# Shaping a nanobody against ribosomal protein bS6

The target is bS6, a protein of the small ribosomal subunit, here from candidate-phyla bacteria. The site is a largely helical, acidic patch that includes an isoleucine and a leucine.

Target sequence: MCVKPYELVVLLHPDLEIDVDTPIAAVEKLIKGVGGTISKRDNWGKKRLAYPVRKQQFGIYIYFEVELDPQQIRPLEAALRITEEVMRFLIVNRVVEHRKPLDTPKQKEVTAAAEPAAEEGK

Starting nanobody: EVQLVESGGGLVQTGDSLRLSCAASGSIDGATIYAWFRQAPGKQRELVARVRRDDTTFYADFAKVRFTISRDTAKQTVYLQMSSLRPEDTAVYYCAVYLRRKAYWGQGTQVTVSS

The predicted pose of the binder on its target:
Amino acid sequence: MCVKPYELVVLLHPDLEIDVDTPIAAVEKLIKGVGGTISKRDNWGKKRLAYPVRKQQFGIYIYFEVELDPQQIRPLEAALRITEEVMRFLIVNRVVEHRKPLDTPKQKEVTAAAEPAAEEGK
Amino acid sequence: EVQLVESGGGLVQTGDSLRLSCAASGSIDGATIYAWFRQAPGKQRELVARVRRDDTTFYADFAKVRFTISRDTAKQTVYLQMSSLRPEDTAVYYCAVYLRRKAYWGQGTQVTVSS
């Protein structure tokens, strides 16, 4: 099993301020469901957005550091895409060393794969 | 149309107790979450306590020992019992419910705790 470090940021609907633990647990279940492990979780809080998302001026940012098999990125993105509580998400490689690895396309692959549907299917 | 109205706030001294009430107009049958939040001047609004429809509760660390959330389903009312109040509890306290994927908030009641 080859696991690699990633960063996942999710943007939650601002009405979920009343109970952020439930959507956080739902996202964690999806990560664990693809064999991922979570090394860090940080609630960055409710923030004003630079531009509206789903007509919302605010959203709740939750930051995760996770380890999972790169082959599971696509399944995780698909699961996040259909998760109602998640307005937007982004998964990127977390590079622990600054030197270039032998295989650099994985960052572009992850970034490019995440995007149109992650705009909340709208 | 759901409207929430908080009451029971006021000026009290350190060590006092206070009970906040939140009455709903309109039906909140089907609400899955009932909560109290507070906002001190210059700070972000923060959770104080939350109770789910199955009566599972959660309290912020500052509230775990001193505060109790409860609800009366028949009266559509949510309560926050606060004891051993301190000046740092001074804030506007907001009632909230989560119903049909939307959060409803009251206008808030001021609690001021003097030394």

All structures here are models, and every binding outcome is a prediction drawn from them, not a measurement. Numbering is sequential along each chain.

Initially, the nanobody surrounds target Ile18 with Ile33, Ala35, Phe37, Ala96 and Tyr98. Its arginines meet the target's acids: Arg45 pairs with Glu17, Arg50 with Asp19 and Asp21, Arg52 with Asp19, and Arg101 with Glu84. Each trial makes substitutions in the parent, the best nanobody so far.

## 1. Val97Pro + Tyr98Phe

What Val97Pro + Tyr98Phe does is sharply reduce predicted binding. In CDR3, Tyr98 lies against target Asp15, Leu16 and Ile18, while Val97 only grazes Ile18. The variant cannot be placed reliably. Proline may distort the loop's base, or the tyrosine hydroxyl may matter.

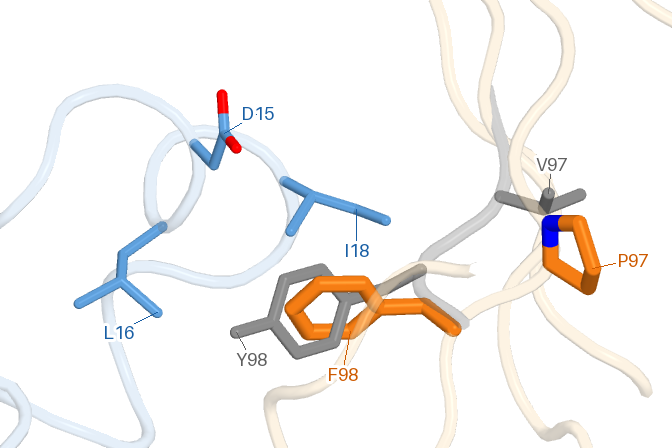
Val97Pro and Tyr98Phe, old side chains gray and new ones orange, with target Asp15, Leu16 and Ile18 in blue. Throughout, dashed lines are the polar contacts of just the one model drawn; only those that persist from model to model count as bonds in the text.

## 2. Arg52Lys + Arg101Lys

With Arg52Lys + Arg101Lys, predicted binding goes up, and this becomes the parent. In CDR2, Lys52 keeps arginine's salt bridge to target Asp19 and hydrogen bond to Thr22. In CDR3, Lys101 loses the bridge to target Glu84, merely brushing it and Asp15. These contacts do not explain the gain.

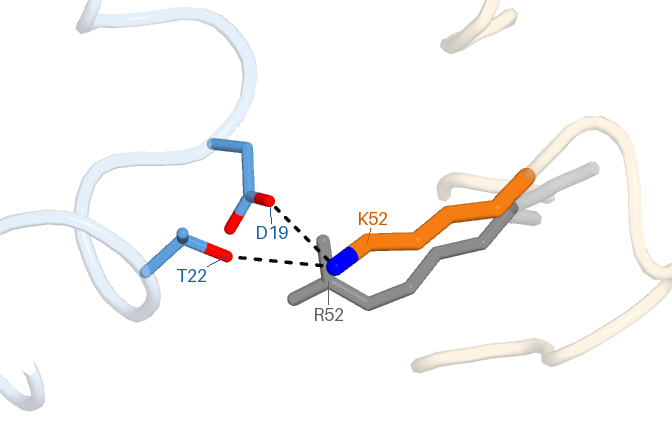
Arg52Lys beside target Asp19 and Thr22.

## 3. Ile33Val + Arg50Asn

The Ile33Val + Arg50Asn variant is predicted to bind about as tightly as the parent, which stays. In CDR1, valine still rests on target Ile18 and Asp19. In CDR2, Asn50 trades salt bridges with target Asp19 and Asp21 for a hydrogen bond to Ile18's backbone, and binder Lys52 releases target Thr22. Gains and losses may cancel.

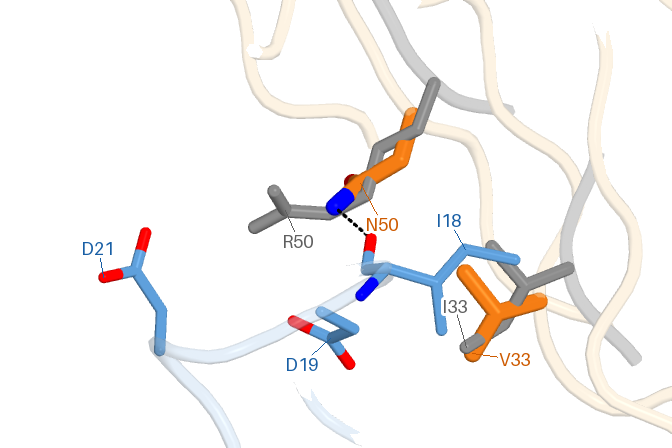
Ile33Val and Arg50Asn with target Ile18, Asp19 and Asp21.

## 4. Phe58Trp + Lys102Arg

In terms of predicted binding, Phe58Trp + Lys102Arg is a large step backward. Phe58 in CDR2 skims target Asp21, whereas tryptophan finds no stable partner. Position 102 in CDR3 stays marginal to target Asp15. Binder Ala96 loses its packing on target Ile18, so the added bulk may shift the fit.

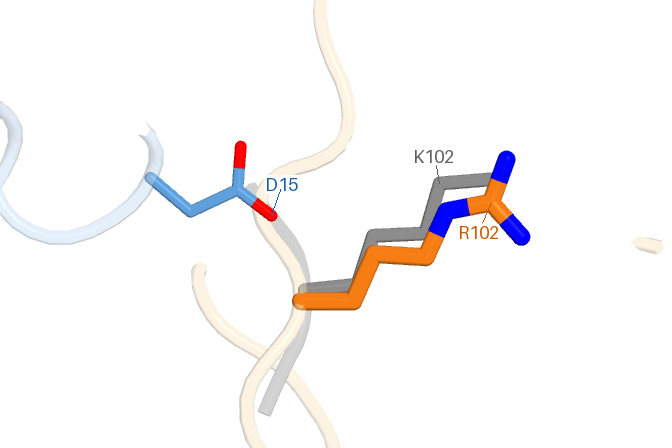
Lys102Arg near target Asp15.

## 5. Ile33Val + Phe58Lys + Ala96Gly

Ile33Val + Phe58Lys + Ala96Gly boosts predicted binding, and all three carry forward. Lys58 forms a salt bridge with target Asp21, which phenylalanine cannot do, and Val33 preserves the packing on target Ile18 and Asp19. Gly96 largely withdraws from Ile18, while binder Trp105 shifts from target Glu17 onto it. The new charge pair is a plausible cause, though no substitution is isolated.

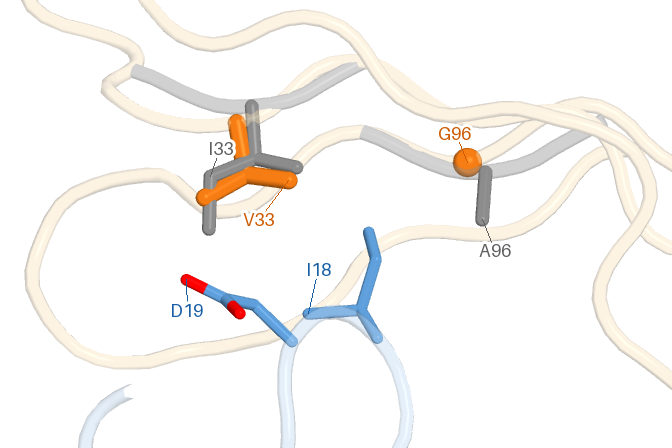
Ile33Val and Ala96Gly with target Ile18 and Asp19.

## 6. Arg50Asn + Thr57Lys

With Arg50Asn + Thr57Lys, predicted binding rises, giving a new parent. Asn50 again exchanges salt bridges for a hydrogen bond to the backbone of target Ile18, and binder Lys58 now also packs against target Asp21. Unlike in trial 3, Lys58 is there to cover that acid, perhaps making Arg50 dispensable. Position 57 in CDR2 makes no lasting contact either way, though its added charge may suit the acidic site.

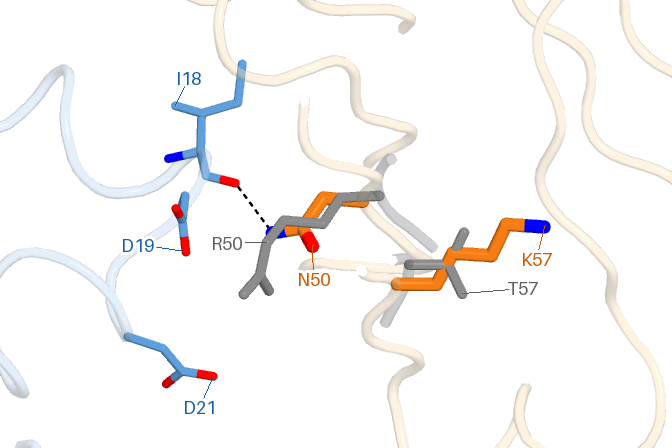
Arg50Asn and Thr57Lys with target Ile18, Asp19 and Asp21.

## 7. Lys58Asn + Val97Ile + Lys102Tyr

The Lys58Asn + Val97Ile + Lys102Tyr variant is expected to bind far less tightly than the parent. Short, neutral Asn58 gives up both packing and salt bridge with target Asp21. Positions 97 and 102 remain peripheral to target Ile18 and Asp15, so losing Lys58 is the likeliest cause.

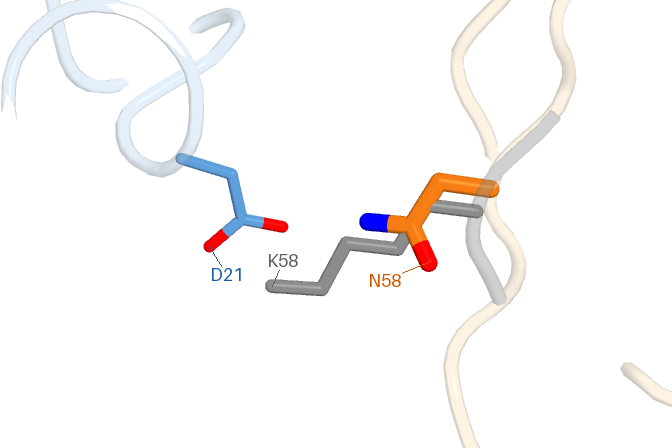
Lys58Asn beside target Asp21.

## 8. Lys52Tyr + Lys58Val

For predicted binding, Lys52Tyr + Lys58Val is a step backward. Tyr52 packs and hydrogen-bonds with target Asp19 but lacks lysine's salt bridge and its bond to target Thr22. Val58 scarcely reaches target Asp21, and binder Val33 comes off target Ile18. Neutral side chains seem poorer partners for these aspartates.

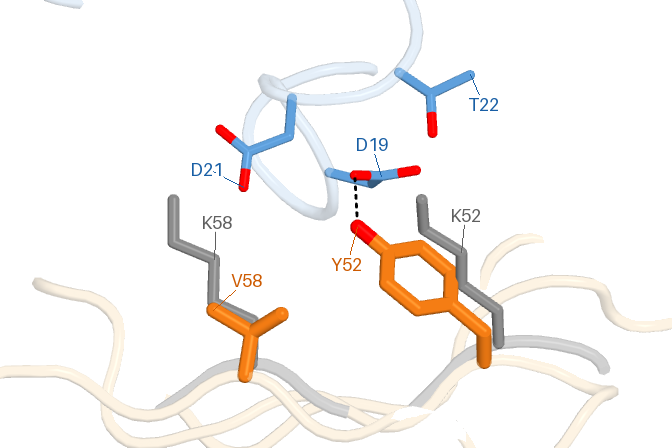
Lys52Tyr and Lys58Val with target Asp19, Asp21 and Thr22.

## 9. Tyr98Ala + Lys101Arg

What Tyr98Ala + Lys101Arg does is greatly weaken modelled binding. Ala98 still touches target Ile18 but abandons Asp15 and Leu16. In this parent, Lys101 packs against target Glu84 and forms a salt bridge with it; arginine retains the bridge. That points to the missing ring as the larger loss.

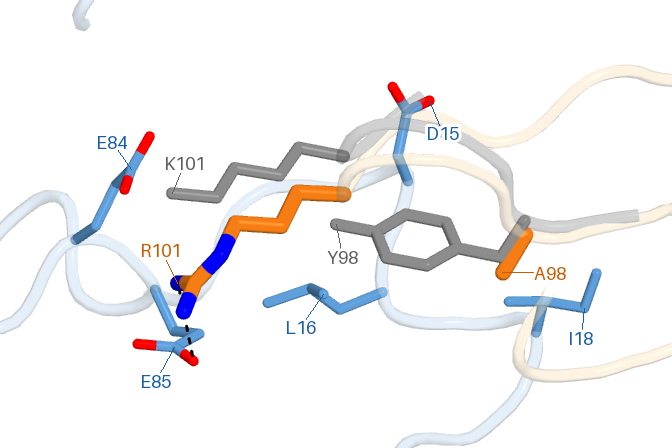
Tyr98Ala and Lys101Arg with target Asp15, Leu16, Ile18 and Glu84.

## 10. Lys58Ala + Tyr98Pro

With Lys58Ala + Tyr98Pro, predicted binding falls steeply. No dependable complex emerges, so the new contacts are unknown. The variant lacks both the charge facing target Asp21 and the ring covering target Asp15, Leu16 and Ile18, and either loss could be costly.

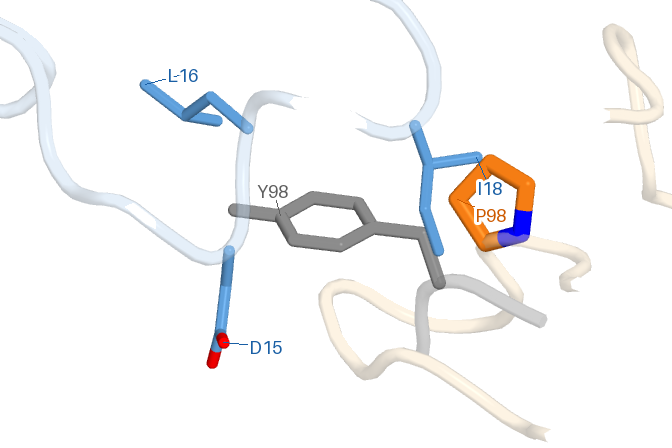
Tyr98Pro with target Asp15, Leu16 and Ile18.

## 11. Tyr98Pro + Lys101Arg

The Tyr98Pro + Lys101Arg variant is predicted to bind far more weakly than the parent. Its placement is uncertain even with Lys58 intact. Since Arg101 pairs with target Glu84 in other designs, suspicion falls on proline, which removes the ring from target Asp15, Leu16 and Ile18 and constrains the binder's backbone.

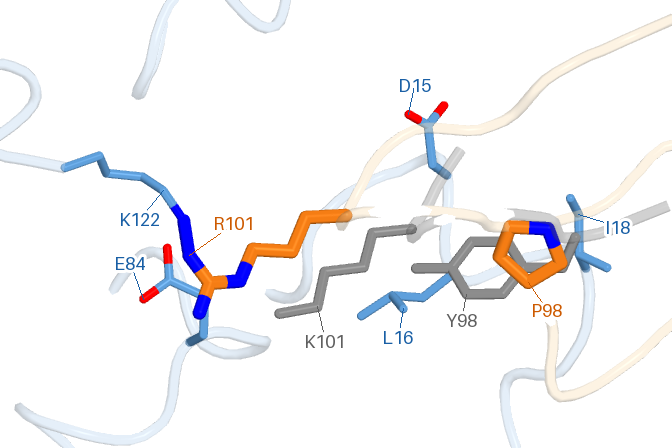
Tyr98Pro and Lys101Arg with target Asp15, Leu16, Ile18 and Glu84.

## 12. Ala35Glu + Lys52Leu

In terms of computed binding, Ala35Glu + Lys52Leu is a major setback. The variant has no reliable orientation on the target. Ala35 in CDR1 sits against target Ile18, where glutamate would probably bury a charge close to other acids. Leucine, meanwhile, cannot reproduce Lys52's polar bonds to target Asp19 and Thr22.

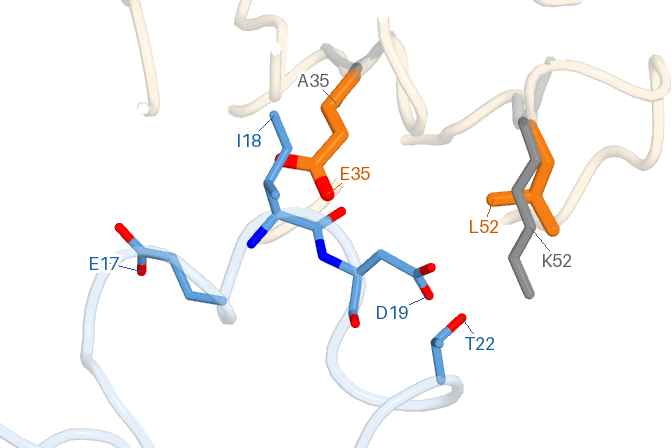
Ala35Glu and Lys52Leu laid onto the parent's pose, with target Glu17, Ile18, Asp19 and Thr22.

## 13. Val33Ile + Lys52Tyr

Val33Ile + Lys52Tyr reduces predicted binding. Ile33 contacts target Ile18 and Asp19 as valine does, while Tyr52 again offers Asp19 packing and a hydrogen bond in place of a charge. Binder Lys58 picks up a salt bridge to Asp19 but stops packing against target Asp21, apparently an incomplete compensation.

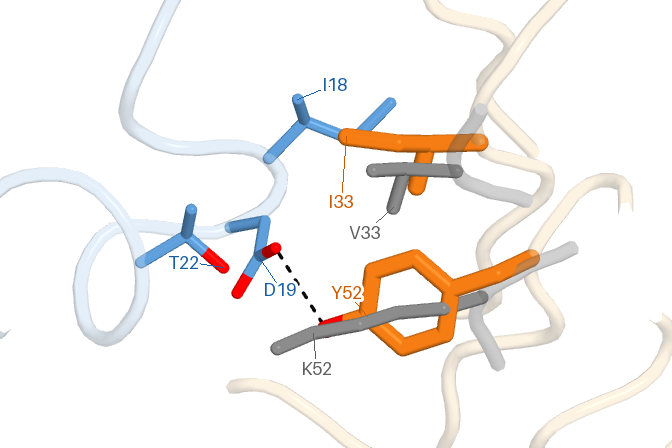
Val33Ile and Lys52Tyr with target Ile18, Asp19 and Thr22.

## 14. Lys52Thr + Ala103Ser

With Lys52Thr + Ala103Ser, modelled binding goes down. Thr52 hardly meets target Asp19 and loses the bond to Thr22. In CDR3, Ser103 stays against target Asp15 but lacks alanine's backbone hydrogen bond to it. Either loss could contribute.

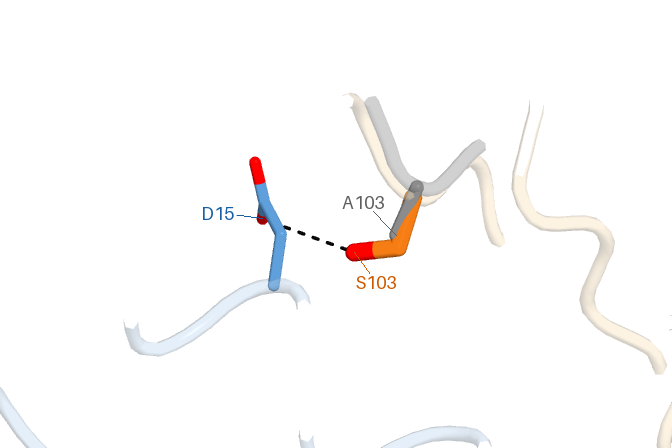
Ala103Ser beside target Asp15.

## 15. Tyr98Arg + Lys101His + Ala103Asn

The Tyr98Arg + Lys101His + Ala103Asn variant is expected to bind less tightly than the parent. Arg98 keeps only target Ile18, and His101 lets go of target Glu84. Asn103 replaces alanine's contacts with a hydrogen bond to the backbone of target Asp15 and packing on Ile18, while binder Lys52 gains packing on target Asp19. These additions may soften the loss.

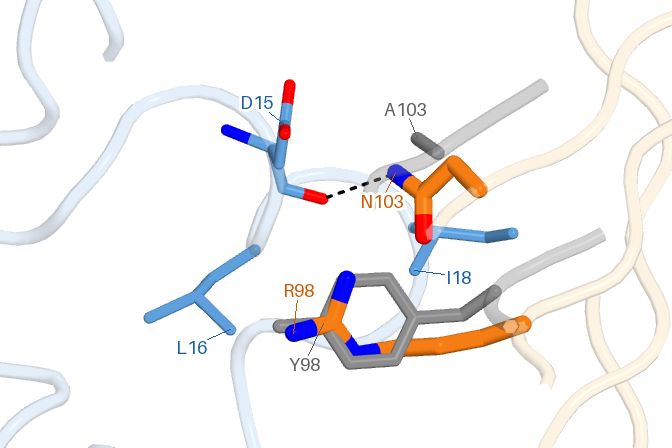
Tyr98Arg and Ala103Asn with target Asp15, Leu16 and Ile18.

## 16. Lys52His + Gly96Trp + Ala103His

For predicted binding, Lys52His + Gly96Trp + Ala103His is a large step backward. The complex is too uncertain to interpret directly. Large rings at 96 and 103 could crowd target Ile18 and Asp15, and a mostly neutral His52 is unlikely to sustain the salt bridge to target Asp19.

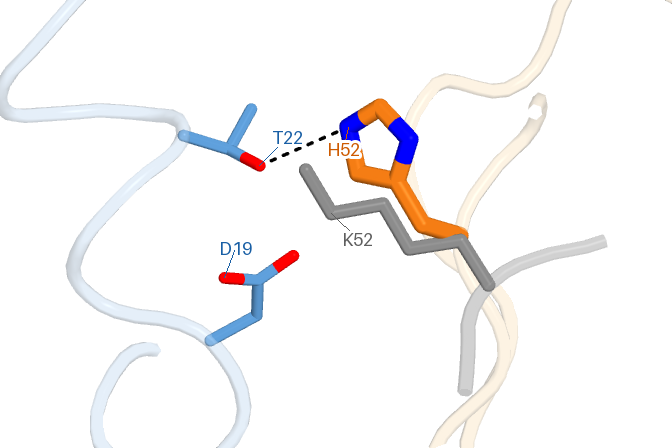
Lys52His with target Asp19 and Thr22.

## The resulting design

The best design comes from trial 6 and carries Ile33Val + Arg50Asn + Arg52Lys + Thr57Lys + Phe58Lys + Ala96Gly + Arg101Lys. Its interface is modelled with confidence, and its predicted binding is far better than the starting nanobody's.

Final sequence: EVQLVESGGGLVQTGDSLRLSCAASGSIDGATVYAWFRQAPGKQRELVANVKRDDTKKYADFAKVRFTISRDTAKQTVYLQMSSLRPEDTAVYYCGVYLRKKAYWGQGTQVTVSS

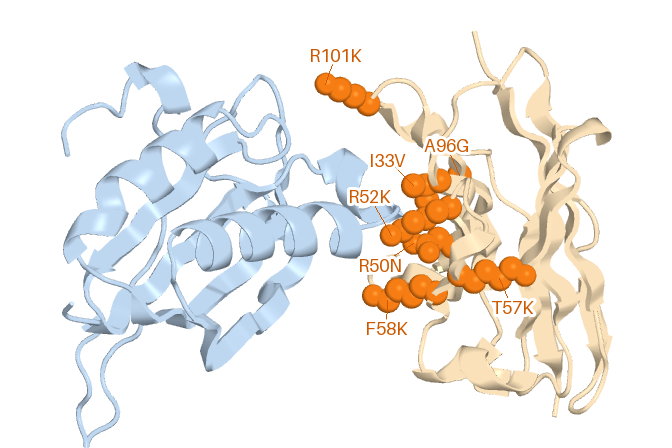
The final complex, target pale blue and binder pale orange, with side chains that differ from the start as orange spheres.

## What this target wants

The predictions favor a hydrophobic cradle around target Ile18, with small or modest side chains at binder positions 33, 35 and 96 and the aromatic rings of Phe37, Tyr98 and Trp105. Tyr98 also covers target Asp15 and Leu16, and every variant replacing it fares worse, although always alongside other substitutions.

Around that cradle, they favor long, positive side chains facing the target's acids: binder Arg45 at Glu17, Lys52 at Asp19, Lys58 at Asp21 and Lys101 at Glu84. With Lys58 present, position 50 can be a neutral asparagine that bonds to the target's backbone. Binder Ala103 holds target Asp15 through packing and its own backbone.

The predictions argue against neutral residues in place of Lys52 or Lys58, proline at 97 or 98, an acid at 35, and bulky rings at 96 and 103, with the caution that all were tested in combinations.